A minibinder against a bacterial S4 domain protein

A tryptophan among lysines and arginines marks this site on the RNA-binding S4 domain-containing protein from Pseudomonadota. Its ring offers a flat surface and a hydrogen bond donor in otherwise largely basic surroundings. All structures and binding outcomes described here come from computation, and none has been measured.

The target sequence is: MVRLDKWLWAARFFKTRSAAQQAIEGGKVKLNGERTKPARDLKPGDTLVIHIGDHEWVIVVARLSDRRGPASVARTLYEEDPASHARRQEQVANRRLMSEPAAGRHGRPTKRERRLLERWRRSG

The starting binder, a helical protein of 75 residues, is: MPYLSPEEERLFRAVAREAVRRAEAMGASPEEAARLYLIWAALAYDDPEEVLDNYRDDPDEFFEGFREYLRFVRQ

Backbone model:
Amino acid sequence: MVRLDKWLWAARFFKTRSAAQQAIEGGKVKLNGERTKPARDLKPGDTLVIHIGDHEWVIVVARLSDRRGPASVARTLYEEDPASHARRQEQVANRRLMSEPAAGRHGRPTKRERRLLERWRRSG
Amino acid sequence: MPYLSPEEERLFRAVAREAVRRAEAMGASPEEAARLYLIWAALAYDDPEEVLDNYRDDPDEFFEGFREYLRFVRQ
Repeated sequence: MVRLDKWLWAARFFKTRSAAQQAIEGGKVKLNGERTKPARDLKPGDTLVIHIGDHEWVIVVARLSDRRGPASVARTLYEEDPASHARRQEQVANRRLMSEPAAGRHGRPTKRERRLLERWRRSG
Repeated sequence: MPYLSPEEERLFRAVAREAVRRAEAMGASPEEAARLYLIWAALAYDDPEEVLDNYRDDPDEFFEGFREYLRFVRQ
């Protein structure tokens, strides 16, 4: 079982676990349509609505993880509702040049590092 | 110039040294320990400030994440 706050951090919706906890307690995260608690155990198939700044993410939990890795791996933890994605992309375009920060901050892992990360994910 | 203040740079280096000490306690050489810490930190976090934010948030959980990585890659 993985706590909601730890999962949100592992999926890179929040930079720290405490930030995830604060967002949940502040009503910025709904689980299956309802307000919830940081300690709530999460299940694959759960629906989350997450408010970050002016953006709204509507996602379905695909996999559980309590480990934080690269953004590309974090995106495998959930599936975003297409309408939610479209709304966010429209907001980004309206703000001119903003790009998704997580995708561009780190250099890409080498081929060897990717294989190691894949093994790391499978073992966990 | 690096983003971190002098105080933050000192903390960043101290956190790295502690991570190396923990890896050495698990049998890694100092060179291997330093390399694995930098790789792990870069996989988990975007930049040094984010590393420090997570260390400050929960130092025990921070090092547990590195320890789990070490057990995996060294076995």

In the starting complex, the binder's second helix and the following loop meet target R12, R68 and P70. Its third helix reaches R68, the tryptophan W9 and the stretch from K15 to S18, while its fourth touches K6, R17, R67 and the target helix bearing W120. Each variant is built from the best design so far, called the reference, and compared with it.

The first variant carries D46->G, in the loop after the binder's second helix, where the aspartate forms a salt bridge with target R12. It is a poorer predicted binder, and the starting design remains the reference. No reliable bound arrangement emerges. Glycine removes the charge that pairs with R12 and makes the loop more flexible, and either effect could contribute.

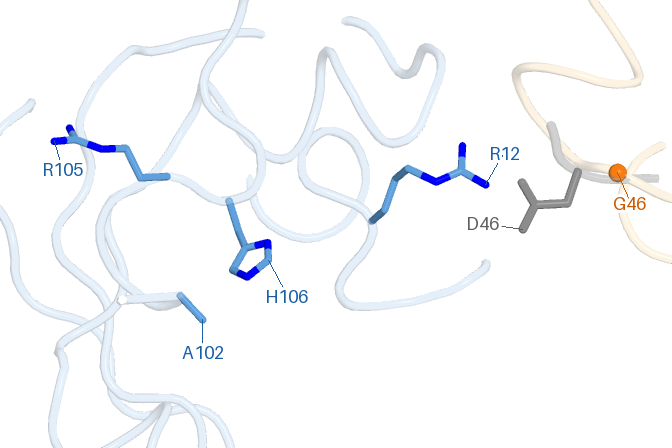
The binder replacement D46->G, with the old residue in gray, the new one in orange, and target R12, A102, R105 and H106 in blue. Throughout, dashed lines are the polar contacts of just the one model drawn; the description keeps to bonds found in a majority of the models.

In the same loop, D47->L replaces an aspartate that has no consistent contact with the target. The calculation strongly disfavors it, so D47 stays. The variant cannot be placed with confidence, and no lost contact explains why. The aspartate may help shape the loop or add to the general attraction toward a basic surface.

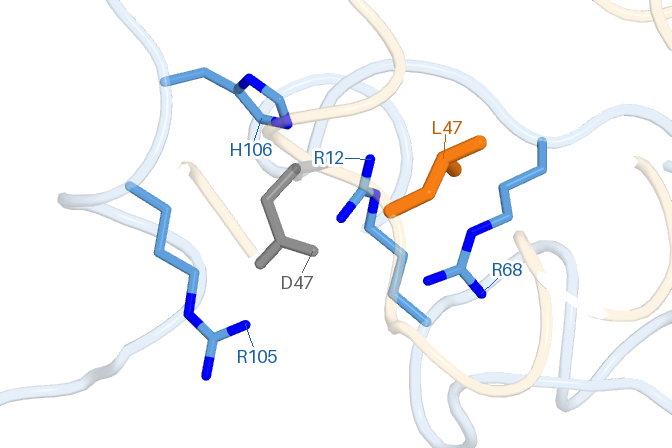
The binder replacement D47->L with target R12, R68, R105 and H106.

On the fourth helix, F72->L exchanges a phenylalanine lying against target R119, W120 and S123 for a smaller, aliphatic residue. This variant is a better predicted binder and becomes the reference. The leucine makes no lasting contact with the target, so the gain has no evident source in a new interaction. The ring's packing appears dispensable, and its removal may let the rest of the binder settle more comfortably.

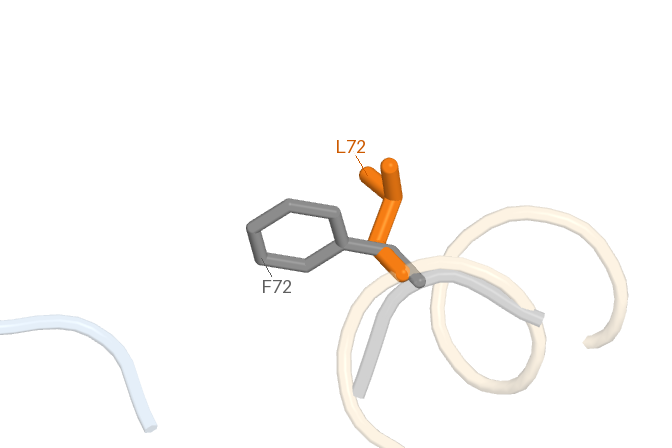
The binder replacement F72->L, with no target residue near enough to be drawn.

The replacement D57->R falls on the third helix, where the aspartate rests against target T16 and hydrogen bonds to both the backbone and the side chain of S18. The result is a much poorer predicted binder, which is set aside. Although it yields no dependable structure, the original geometry suggests a reason. Target S18 lies at the start of a helix, where exposed backbone NH groups welcome a carboxylate. Arginine brings donors and a positive charge to a place that seems to need the opposite.

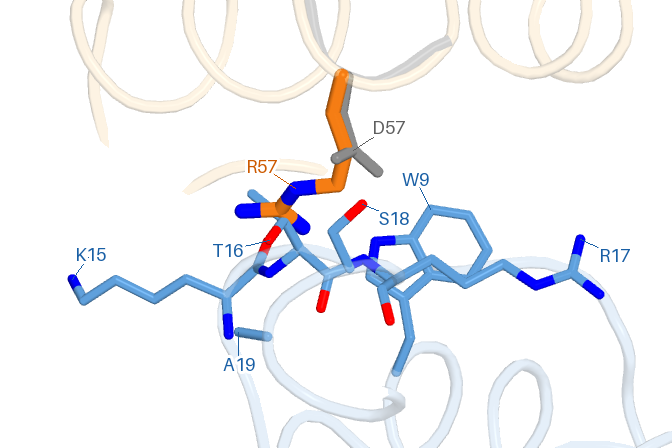
The binder replacement D57->R with target W9 and K15 through A19.

With D57->K, a slimmer basic side chain takes the place of the same aspartate beside target T16 and S18. This too is heavily disfavored by the calculation, and its position on the target is uncertain. Lysine cannot accept the hydrogen bonds that aspartate does, and nearby target K15 and R17 probably repel it.

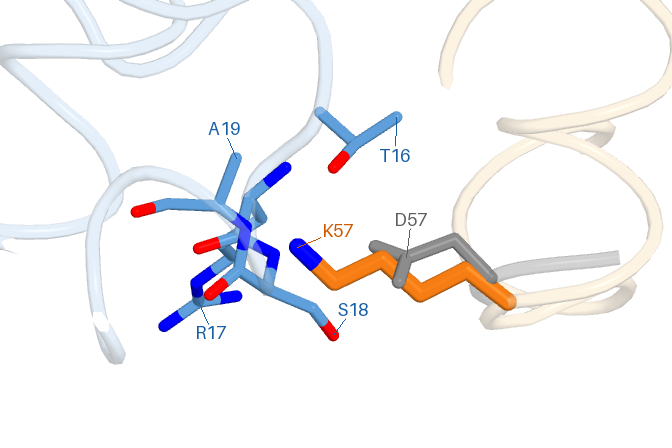
The binder replacement D57->K with target T16, R17, S18 and A19.

Another variant, D57->Y, substitutes a neutral aromatic residue for the aspartate bonded to target S18. Predicted binding is far poorer, and the reference keeps D57. No trustworthy complex is obtained. Since tyrosine is uncharged, repulsion cannot be the whole explanation at this position, and the loss of a compact, negatively charged acceptor is the likelier common cause.

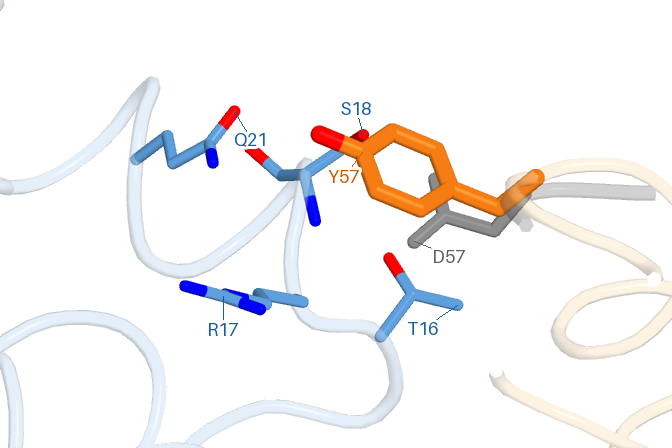
The binder replacement D57->Y with target T16, R17, S18 and Q21.

Two replacements on the fourth helix come together in E68->D and L72->R. In the reference, binder E68 lies against target R67 and forms a salt bridge with it, but also sits near the like charge of target D66. Binder L72 has no regular partner. The calculation favors the pair, and both are carried forward. The binder shifts, the shorter D68 makes no persistent contact, and R72 now lies along target R67 despite their shared positive charge. Withdrawing an acid from the vicinity of D66 may help, and arginines can stack through their flat guanidinium groups, but neither replacement can be credited separately.

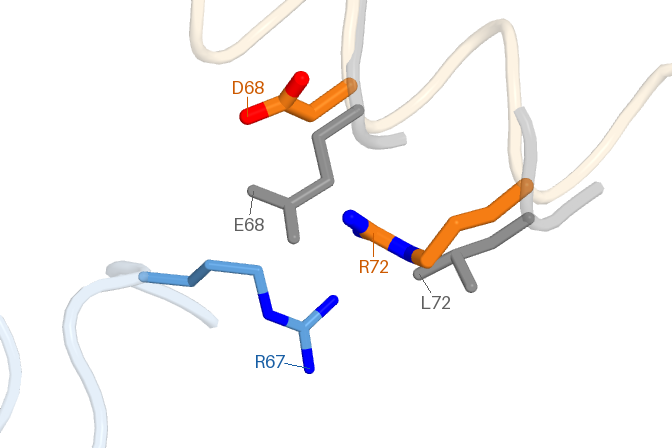
The binder replacements E68->D and L72->R with target R67.

Back in the loop after the second helix, Y45->R replaces a tyrosine that leans on target R68. The variant is a far poorer predicted binder and is dropped. Its contacts cannot be assigned reliably. An aromatic ring is a good partner for an arginine side chain, whereas a new positive charge so near target R68 and R12 is plausibly repelled.

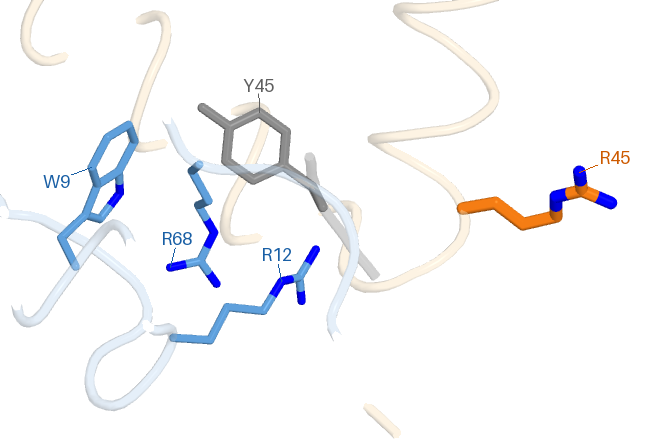
The binder replacement Y45->R with target W9, R12 and R68.

The combination of E50->R and D57->H alters two acids of the third helix. Binder E50 forms a salt bridge with target R68, while D57, in the current reference, touches T16 and S18 and hydrogen bonds to the S18 side chain and the backbone of R17 and S18. The calculation strongly disfavors the combination, and neither replacement is kept. No clear binding mode remains. Reversing the charge opposite R68 and removing the carboxylate from the start of the target helix could each be costly, and their shares are unknown.

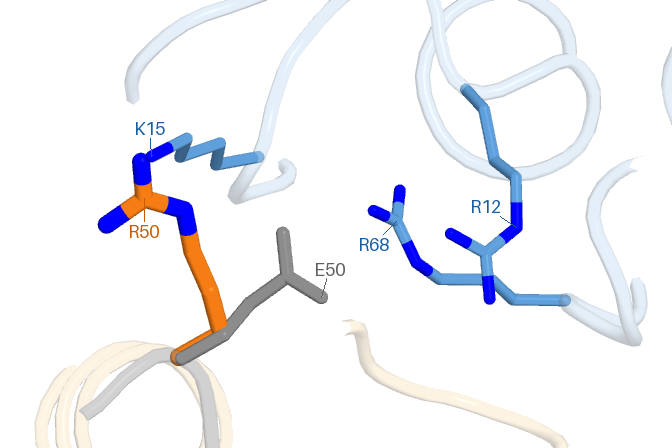
The binder replacement E50->R with target R12, K15 and R68.

Between those acids, N54->T replaces an asparagine that hydrogen bonds to target W9 and the backbone of K15 while touching T16. Threonine gives a much poorer predicted binder, so N54 is retained. The model offers no convincing placement. An asparagine amide can accept a hydrogen bond from tryptophan while donating to a backbone carbonyl, and the shorter, branched threonine probably cannot span these partners.

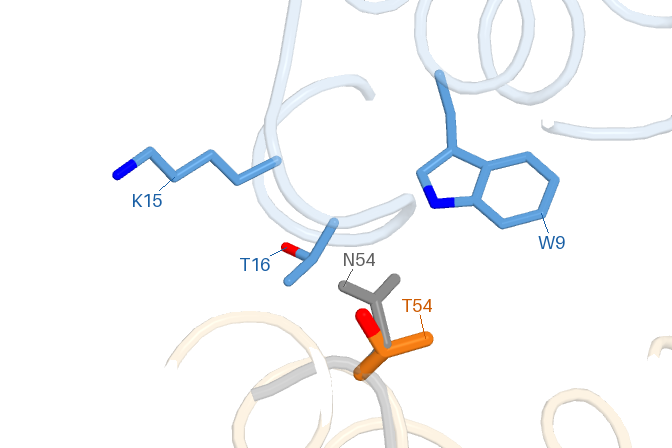
The binder replacement N54->T with target W9, K15 and T16.

Near the end of the second helix, L43->V changes a residue that sits against target P70 and hydrogen bonds through its backbone to R12. The variant is sharply disfavored by the calculation and goes no further. Valine keeps the bond to R12 and touches both G69 and P70, but the binder moves, and its D57 loses the hydrogen bond to the backbone of target R17. A short side chain branched close to the backbone may seat this helix differently, at a cost elsewhere in the interface.

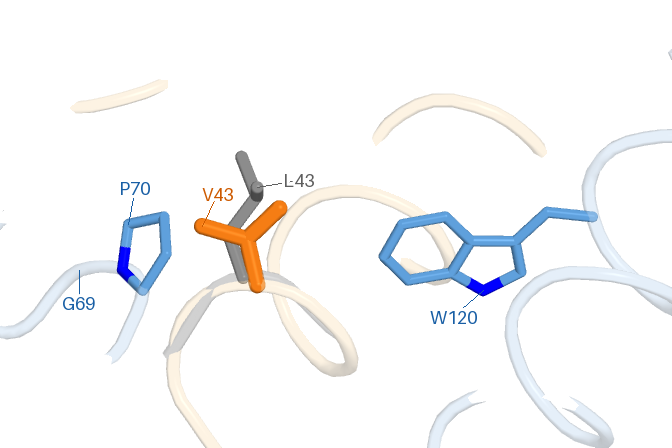
The binder replacement L43->V with target G69, P70 and W120.

The next variant joins E50->D and D53->N on the third helix, shortening the glutamate paired with target R68 and neutralizing an aspartate that only grazes T16. It is a far poorer predicted binder, and the reference stands. Binder D50 merely brushes target K15 and R68, and N53 still grazes T16. As the binder shifts, its D46 gains a salt bridge to target K15, its E61 trades target R17 for R67, and its D68 comes against R67, while D57 loses its packing with T16 and S18. The new contacts apparently do not repay the lost ones. The shorter reach at position 50 is a plausible cause, though the charge removed at 53 may also matter.

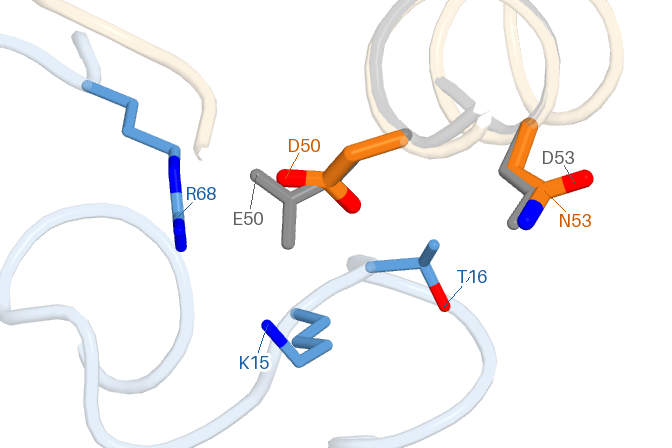
The binder replacements E50->D and D53->N with target K15, T16 and R68.

In E50->P with N54->D, the residues replaced are the salt bridge partner of target R68 and the amide linking W9 to the K15 backbone. Predicted binding falls steeply, and both replacements are discarded. The bound geometry is unresolved. Proline removes a charge and can distort a helix, while aspartate lacks the donor group of asparagine, so either might be responsible.

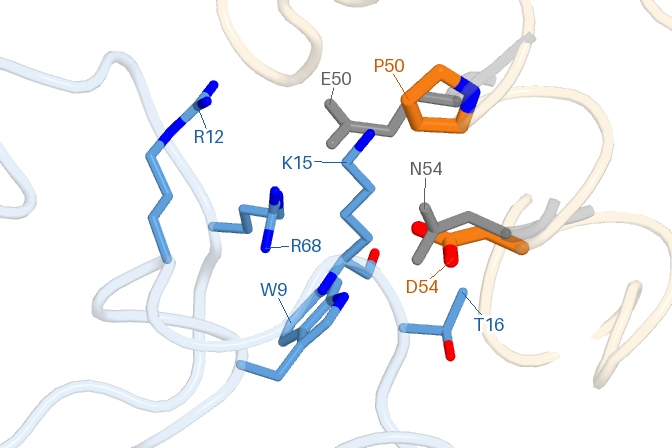
The binder replacements E50->P and N54->D with target W9, R12, K15, T16 and R68.

The replacement N54->Q keeps the amide that bonds to target W9 and K15 but adds a methylene group beneath it. The calculation disfavors it by a wide margin, leaving asparagine in place. No well-defined complex results. Together with the threonine variant, this suggests that the position needs both an amide and a particular reach.

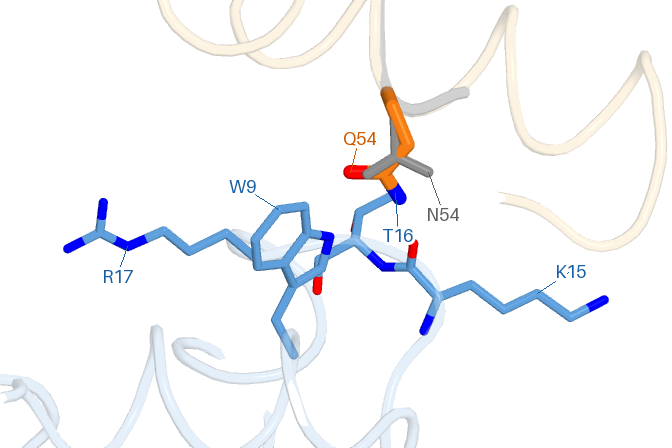
The binder replacement N54->Q with target W9, K15, T16 and R17.

Glutamine also appears in D57->Q, replacing the aspartate nestled against target T16, R17 and S18. This is a much poorer predicted binder and is not adopted. Its placement is again uncertain. Glutamine can accept hydrogen bonds but is longer and neutral, which supports the inference that a short carboxylate suits the start of this target helix.

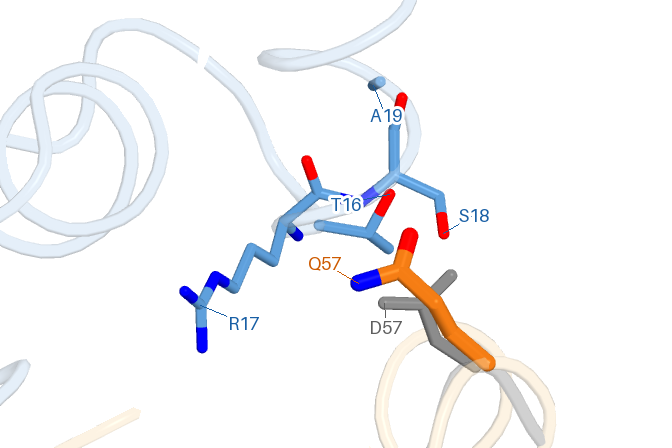
The binder replacement D57->Q with target T16, R17, S18 and A19.

With L43->E, an acid replaces the leucine that touches target P70 and bonds through its backbone to R12. The variant is favored by the calculation and becomes the reference. The binder shifts, yet E43 preserves both interactions. Its methylene groups presumably stand in for leucine against the proline, and its charge may suit the basic surroundings, although no new salt bridge appears.

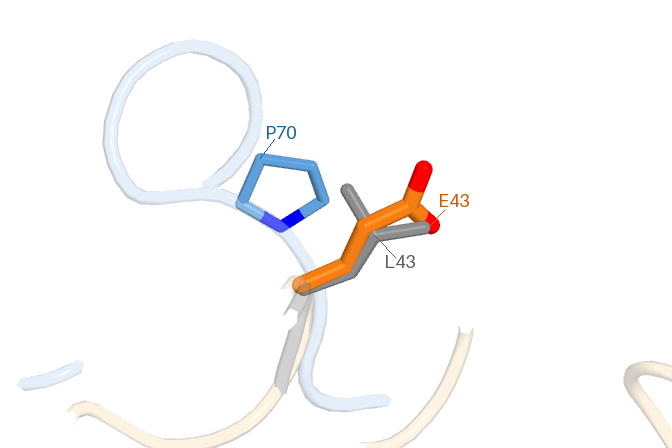
The binder replacement L43->E with target P70.

The pair L4->D and E43->T changes a leucine near the binder's amino terminus, which lightly touches target R119, along with the glutamate lying against P70. The outcome is a far poorer predicted binder, and neither replacement is taken up. In the shifted complex, binder D4 has no stable contact, and T43 keeps the backbone bond to target R12 but leaves P70, while binder E50 gains contact with target K15. Threonine is branched like valine, so the same shape preference may be at work, but an effect of D4 cannot be excluded.

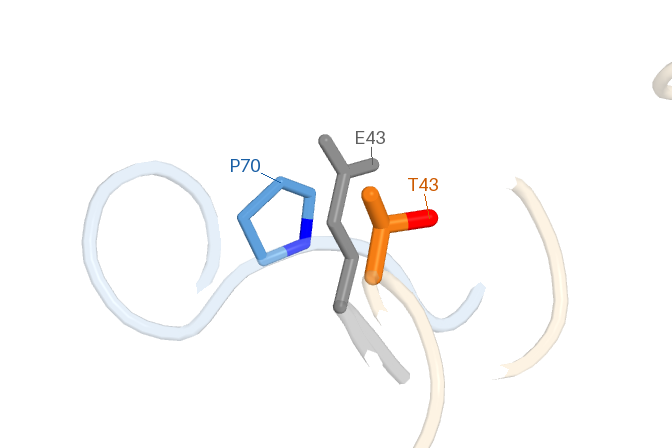
The binder replacement E43->T with target P70.

The best design overall carries L43->E, E68->D and F72->R, the last reached by way of leucine. It is a far better predicted binder than the starting design, and its interface is modelled with confidence.

Its sequence is: MPYLSPEEERLFRAVAREAVRRAEAMGASPEEAARLYLIWAAEAYDDPEEVLDNYRDDPDEFFEGFRDYLRRVRQ

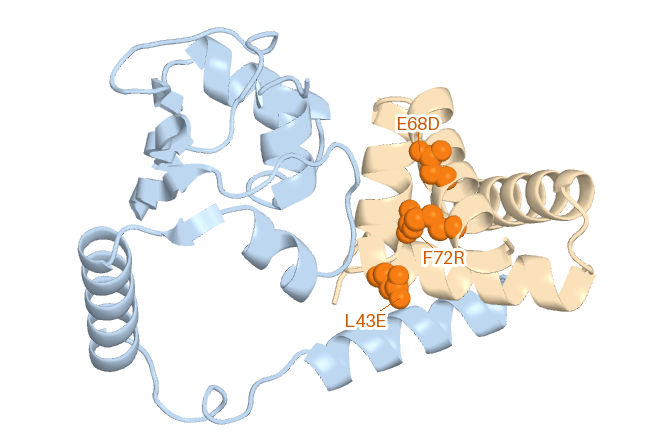
The whole final complex, with the target in pale blue, the binder in pale orange and the side chains that differ from the start as orange spheres.

Against this target, the predictions favor an acidic binder face with closely fitted polar side chains. The clearest preferences are for aspartate at binder position 57, meeting the start of the target helix at S18, and asparagine at 54, linking target W9 to the K15 backbone. They also favor D46 opposite target R12, an aromatic Y45 against R68, and D47 despite its lack of a direct partner. Glutamate at 50 appears suited to reach target R68, although it is only ever replaced alongside another residue. At 43, glutamate is preferred, with enough length to lie against target P70 and no branch next to the backbone.

Other contacts in the final model go untested: the backbone of binder A44 bonds to target R12 and R68, binder E61 pairs with target K6 and R17, and binder F12, A42 and V51 gather around target W120. Binder positions 68 and 72 are more accommodating, with aspartate and arginine favored as a pair. The predictions argue against positive charge at 45 or 57, against removing the loop's acids, and against short branched residues at 43. At 54 and 57, they disfavor even a chemically similar replacement such as glutamine.